# Tuning a nanobody against a carrier domain-containing protein

The target was a carrier domain-containing protein from Gammaproteobacteria.

Target sequence: MNEGQVIELVKEVLVSDLDEITLETELNEDNWDSLAVVTFIALVNEKYDVVFPADKAIMAETVKDLLI

Starting nanobody, numbered sequentially along the chain: QVQLQESGGGLVQAGGSLRLSCAASGTLSNIYLMGWYRQAPGKEREFVATIDSSGFEIYADSVKGRFTISRDNAKNTVYLQMNSLKPEDTAVYYCAVGVRRGGGSVISYKYWGQGTQVTVSS

All structures and binding effects described here were computed rather than measured.

## 1. Y32R+F56Y

Per the model, binding after Y32R+F56Y dropped far below that of the starting design, which remained the template. In CDR1, Y32 had packed against target A42, L43 and E46 and hydrogen-bonded to the A42 backbone. In CDR2, F56 had covered target I41, A42, N45 and V51. The candidate could not be placed reliably. Adding a charge and a hydroxyl to these largely nonpolar contacts may have been costly.

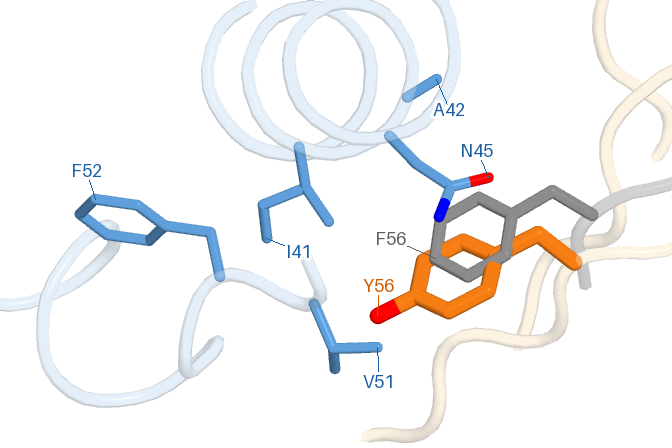
F56Y beside target I41, A42, N45 and V51, with the old side chain gray, the new one orange and target residues blue. In every panel, a dashed line is a polar contact in that particular model; the text follows the consensus of the predictions, so the two can differ.

## 2. T50Q+D52E

T50Q+D52E was a large predicted loss for binding and was dropped. In the template's CDR2, T50 rested on target V38, while D52 only grazed target A42 and N45. No dependable pose emerged for the candidate. Both substitutions lengthened a side chain, so crowding against the target helix was one possible cause.

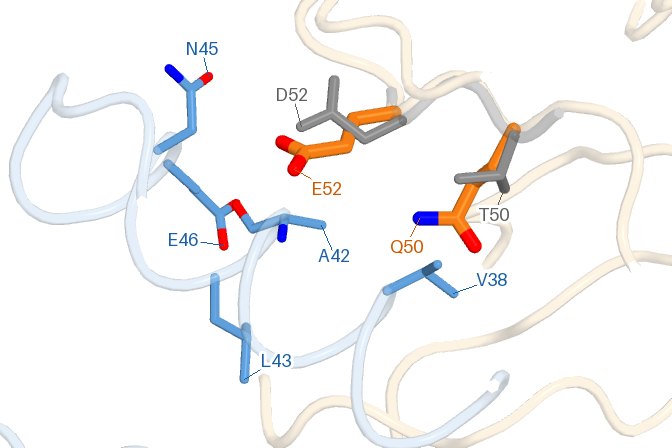
T50Q+D52E with target V38, A42, L43, N45 and E46.

## 3. Y32S+L33F

With Y32S+L33F introduced, predicted affinity fell sharply, and the template was kept. Binder Y32 had covered target A42, L43 and E46, and its neighbor L33 had leaned on target T39. The new arrangement was uncertain. Serine probably left a gap where the ring had been, while phenylalanine may have been too bulky next door.

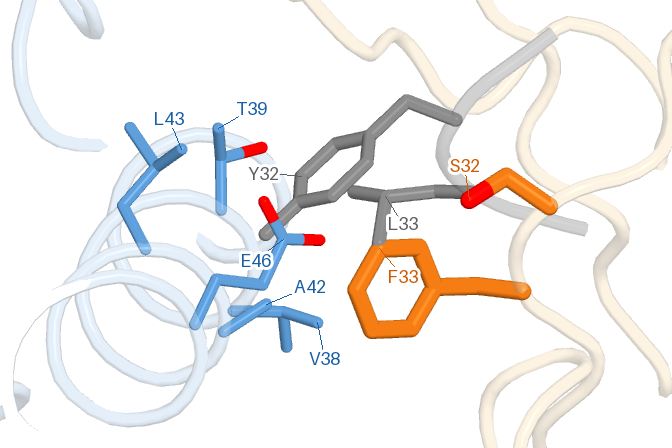
Y32S+L33F with target V38, T39, A42, L43 and E46.

## 4. V106P+S108I

In this model, V106P+S108I appeared to leave the nanobody no better or worse at binding, so the template stood. In CDR3, V106 had brushed target E12 and V15, and proline made similarly faint contact with target K11 through L14. Binder S108 had grazed target V15, whereas isoleucine found no steady partner. Such marginal contacts plausibly contributed little either way.

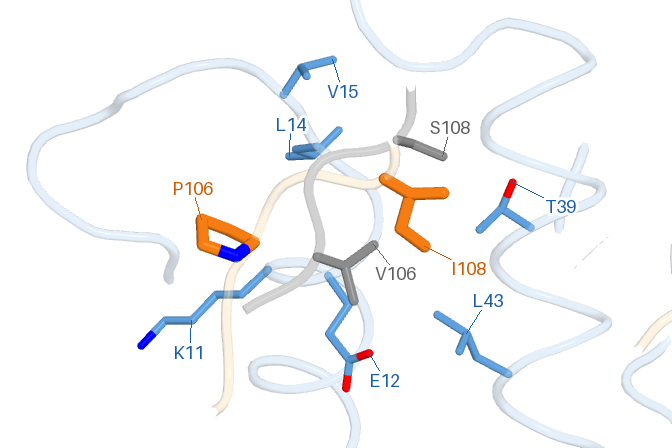
V106P+S108I with target K11, E12, L14, V15, T39 and L43.

## 5. R100L+V106M

R100L+V106M was predicted to be strongly affinity-lowering and was set aside. In CDR3, R100 had formed a salt bridge with target E46, while V106 had only skimmed target E12 and V15. The candidate gave no trustworthy pose. Leucine cannot pair with a carboxylate, making the lost charge a likely cause, although methionine could also have contributed.

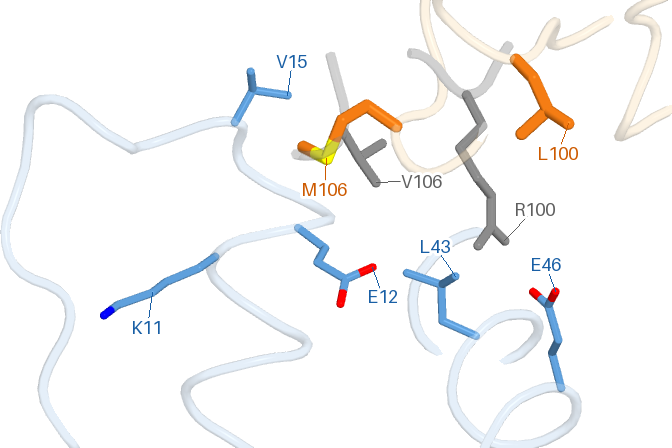
R100L+V106M with target K11, E12, V15, L43 and E46.

## 6. D52A+F56R

After D52A+F56R, modelled binding moved downward, and the template stayed. Binder A52 still grazed target A42 but no longer reached N45. Binder R56 packed only against target N45, giving up the phenyl ring's contacts with I41, A42 and V51. Elsewhere, binder Y32 gained a hydrogen bond to target E46, and binder Y37 and S105 met target L35 and E12, respectively. These additions apparently could not offset the lost hydrophobic packing.

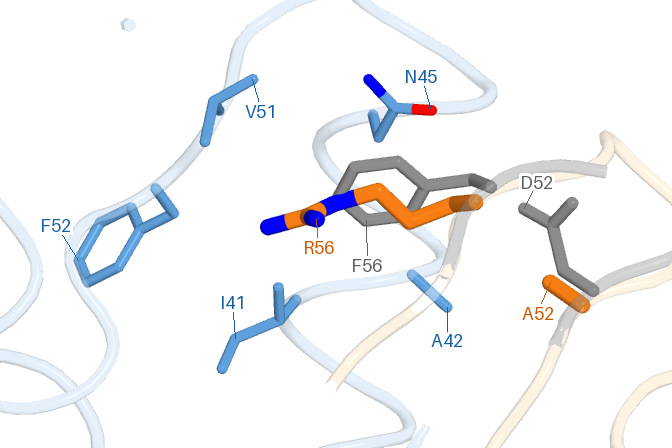
D52A+F56R with target I41, A42, N45, V51 and F52.

## 7. Y32F+K110H

Y32F+K110H was a predicted gain for binding and became the template. Binder F32 lost the hydrogen bond to the target A42 backbone but kept the packing against A42, L43 and E46, suggesting that the ring mattered more than the hydroxyl. In CDR3, H110 lay against target L35 as lysine had, and framework residues Y37 and W112 now joined it. Less charge beside that leucine may have helped, but neither substitution was tested alone.

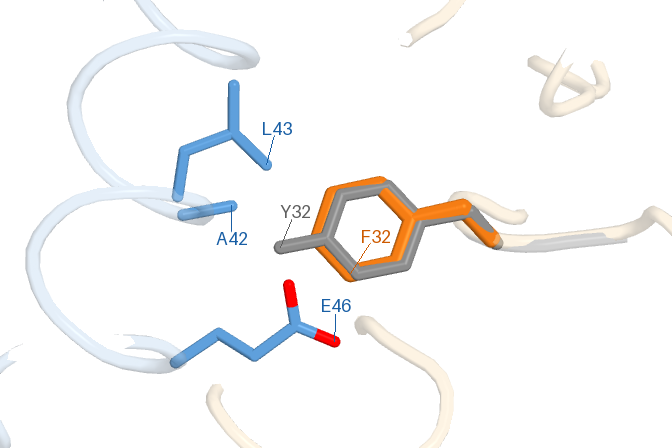
Y32F with target A42, L43 and E46.

## 8. D52P+S108A

With D52P+S108A introduced, computed affinity fell, and the pair was discarded. Binder P52 sat more closely against target A42 than aspartate had, while A108 lost serine's faint contact with target V15. Meanwhile, binder F56 came away from target A42, and binder Y37 and W112 from target L35. Proline may have reshaped CDR2, improving a local contact at the expense of the wider fit.

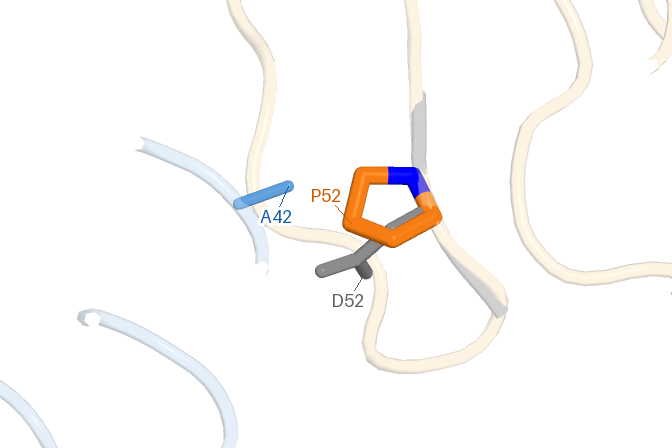
D52P with target A42.

## 9. S54N+V106P

In the model, S54N+V106P appeared to leave the nanobody better at binding, and both substitutions entered the template. In CDR2, N54 just reached target E46, where serine had made no steady contact. Binder V106, by now resting on target L43, gave way to a proline that packed along target E12, L14, V15 and S16. Binder I107 also gained a backbone-to-backbone hydrogen bond with target E12.

Proline may have held CDR3 in a shape suited to this helix end and loop. Because V106P had brought no gain in candidate 4, any benefit probably depended on the surrounding sequence.

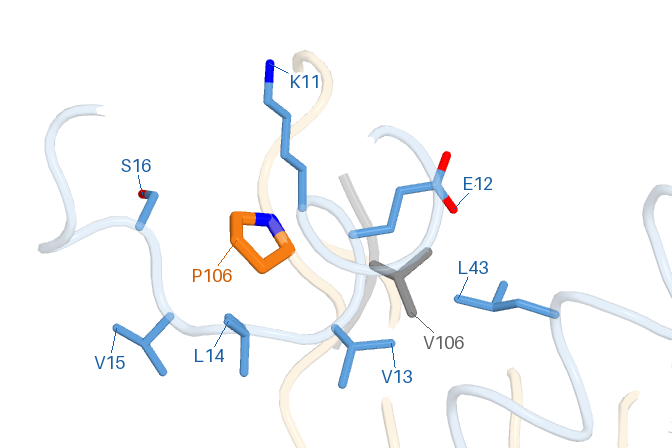
V106P with target K11 through S16 and L43.

## 10. F32L+I107T

F32L+I107T was modelled as strongly affinity-lowering and was not kept. Binder F32 had covered target A42, L43 and E46. Binder I107 had packed against target T39 and L43 while its backbone bonded to E12. No reliable pose was found. Threonine could in principle keep that backbone bond, so reduced nonpolar surface at either position seemed the likelier problem.

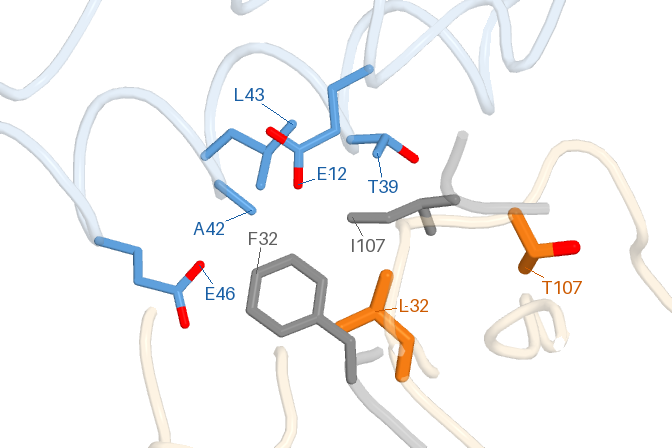
F32L+I107T with target E12, T39, A42, L43 and E46.

## 11. D52N+F56A

Per the model, binding after D52N+F56A sank far below that of the template, which was retained. Binder D52 had hardly touched target A42, whereas F56 had spanned target I41, A42, N45 and V51. The candidate's placement was unresolved. Cutting the ring back to a methyl group probably cost more than exchanging aspartate for its amide.

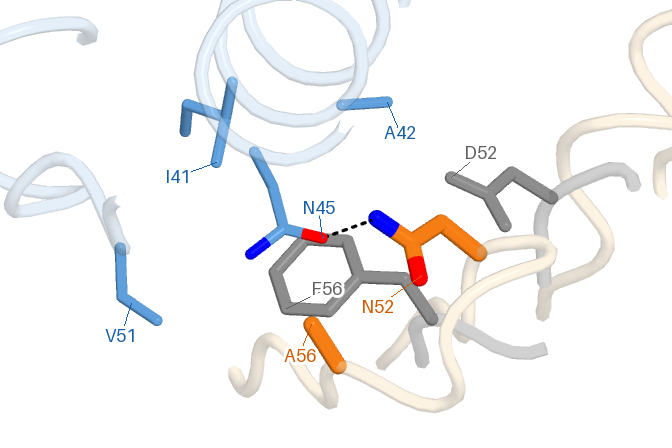
D52N+F56A with target I41, A42, N45 and V51.

## 12. F32M+L33D

F32M+L33D was a heavy loss for predicted binding and was rejected. The template's F32 had lain across target A42, L43 and E46, with L33 against target T39, but the new contacts could not be established. Flexible methionine may have been a poor stand-in for a flat ring, and aspartate would have been costly to bury in leucine's place.

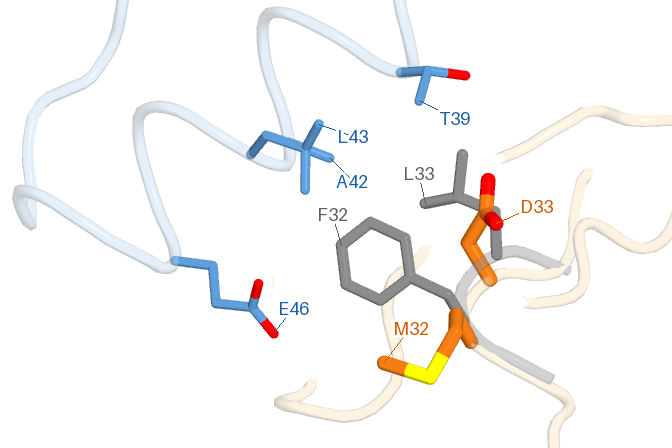
F32M+L33D, laid onto the template's pose, with target T39, A42, L43 and E46.

## 13. L33M+Y109R

With L33M+Y109R introduced, predicted affinity fell steeply, leaving the template unchanged. Binder L33 had contacted target T39, and Y109 in CDR3 had packed against target L35. The model settled on no convincing complex. Arginine may have disrupted the aromatic surroundings of that leucine, though its effect could not be separated from methionine's.

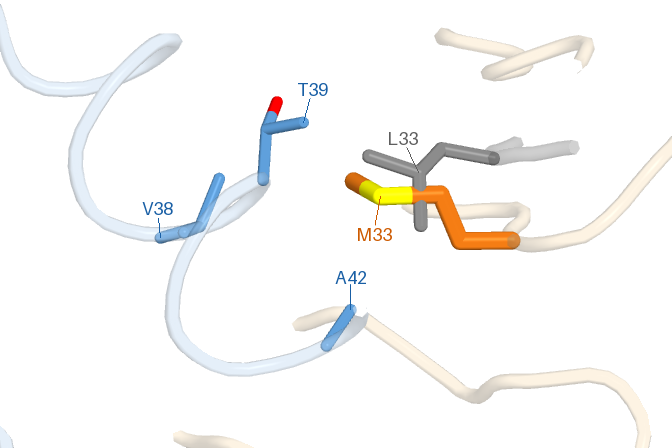
L33M with target V38, T39 and A42.

## 14. F32K+T50W

In this model, F32K+T50W appeared to leave the nanobody far worse at binding, and it went no further. Binder F32 had sat on target A42, L43 and E46, and binder T50 on target V38. No credible pose showed the replacements. Lysine might have paired with target E46 but lacked the ring's broad face, and tryptophan may have overfilled threonine's space.

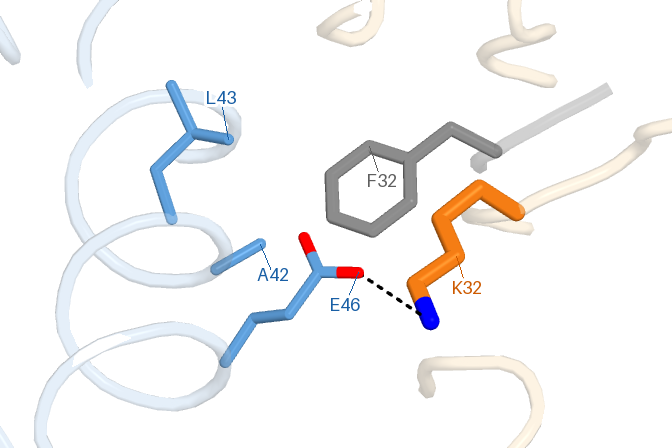
F32K with target A42, L43 and E46.

## 15. S108V+Y109W

S108V+Y109W was predicted to be affinity-enhancing and became the template. Binder position 108 had no steady target contact before or after. Binder W109 kept tyrosine's packing against target L35 and added a hydrogen bond to target T39. Elsewhere, binder L33 gained contact with target A42, while binder I107 left target L43. The indole, a wide nonpolar ring carrying a hydrogen-bond donor, plausibly suited the adjacent leucine and threonine, although valine may have helped indirectly.

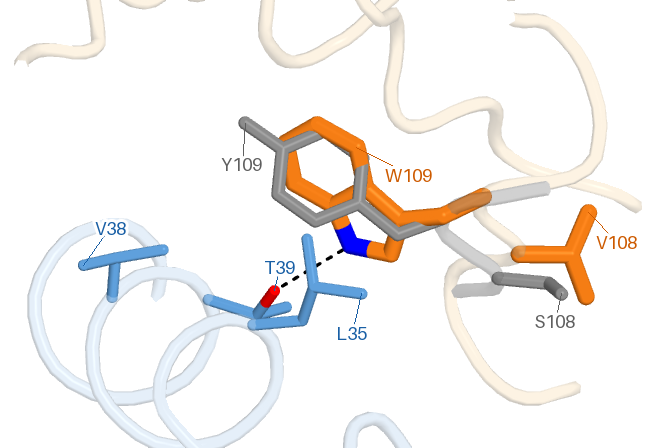
S108V+Y109W with target L35, V38 and T39.

## 16. F32V+F56V

After F32V+F56V, computed binding moved sharply downward, so the template stood. Binder F32 and F56 had flanked target A42, the former also reaching L43 and E46, the latter I41, N45 and V51. The candidate had no well-defined pose. Short, branched valines probably could not span the surface those rings had covered.

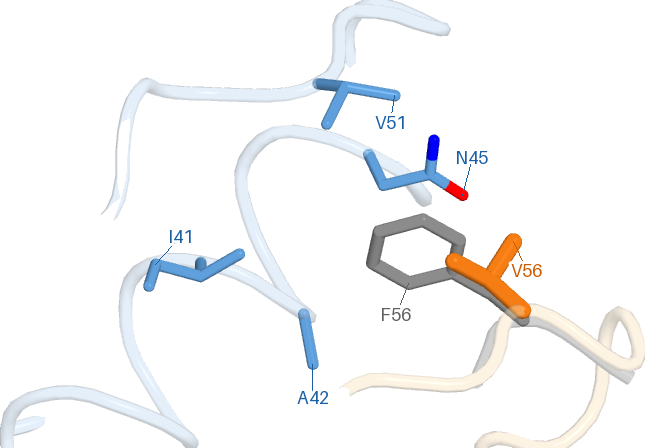
F56V, laid onto the template's pose, with target I41, A42, N45 and V51.

## 17. L33M+F56M

L33M+F56M was a large modelled loss for binding and was not adopted. Binder M33 kept leucine's contact with target A42 and added V38. Binder M56 retained the ring's target partners, I41, A42, N45 and V51, while binder I58 lost touch with target A42. These modest contact changes did not explain so large a drop.

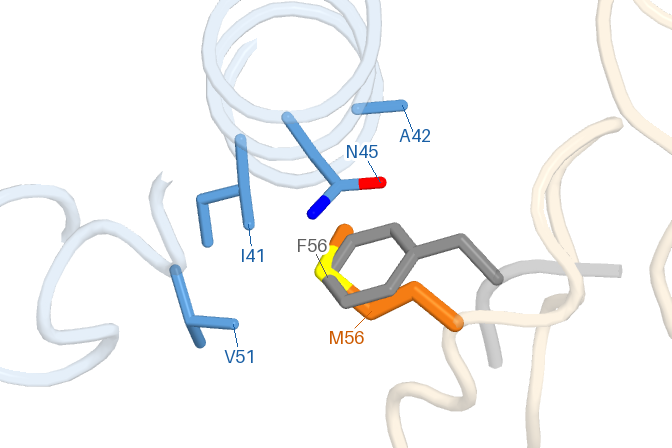
F56M with target I41, A42, N45 and V51.

## 18. F56W+R100N

With F56W+R100N introduced, predicted affinity fell markedly, and the template was kept. The nanobody took a different pose, with W56 against target A54 and D55 instead of I41, A42, N45 and V51. Binder R100 had formed salt bridges with target E12 and E46, whereas N100 hydrogen-bonded to target N45, including its backbone, and D49. An oversized ring, the missing charge or both may have displaced the binder.

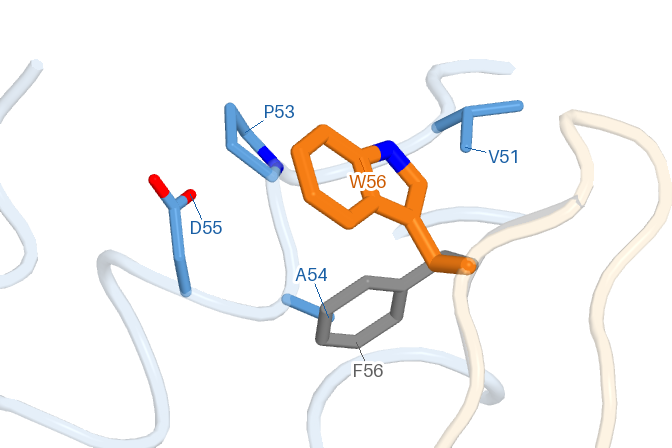
F56W with target V51, P53, A54 and D55, the old binder laid onto the new pose.

## The resulting design

Candidate 15 was the best overall. It carried Y32F+S54N+V106P+S108V+Y109W+K110H and was predicted to bind far better than the starting nanobody, through a confidently modelled interface.

Final sequence: QVQLQESGGGLVQAGGSLRLSCAASGTLSNIFLMGWYRQAPGKEREFVATIDSNGFEIYADSVKGRFTISRDNAKNTVYLQMNSLKPEDTAVYYCAVGVRRGGGSPIVWHYWGQGTQVTVSS

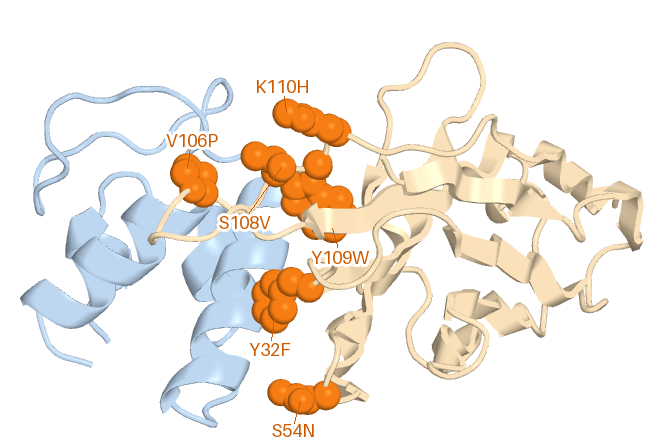
The whole final complex, with the target pale blue, the binder pale orange and side chains that differ from the start as orange spheres.

## What the predictions favored

The predictions favored hydrophobic cover over the target's helical surface from L35 to E46, though paired substitutions left each individual preference an inference. Phenylalanines at binder positions 32 and 56 flanked target A42, supported by binder L33 and I58, while binder F47 and a compact T50 met target V38. Aromatic binder residues Y37, W109 and W112 surrounded target L35, with Y37 hydrogen-bonding to its backbone and W109 to target T39.

In CDR3, the favored arrangement had arginine at 100 to pair with target E12 and E46, and proline at 106 against target L14 and V15. Isoleucine at 107 rested on target T39 and bonded through its backbone to target E12.

The predictions argued against nonaromatic residues at binder position 32 and against replacing F56, even with another aromatic. Candidates that enlarged T50, replaced L33 or D52, neutralized R100, or put threonine at 107 or arginine at 109 also fared worse. The predicted gains kept the binder's central rings and salt bridge while adding packing and hydrogen bonds around them.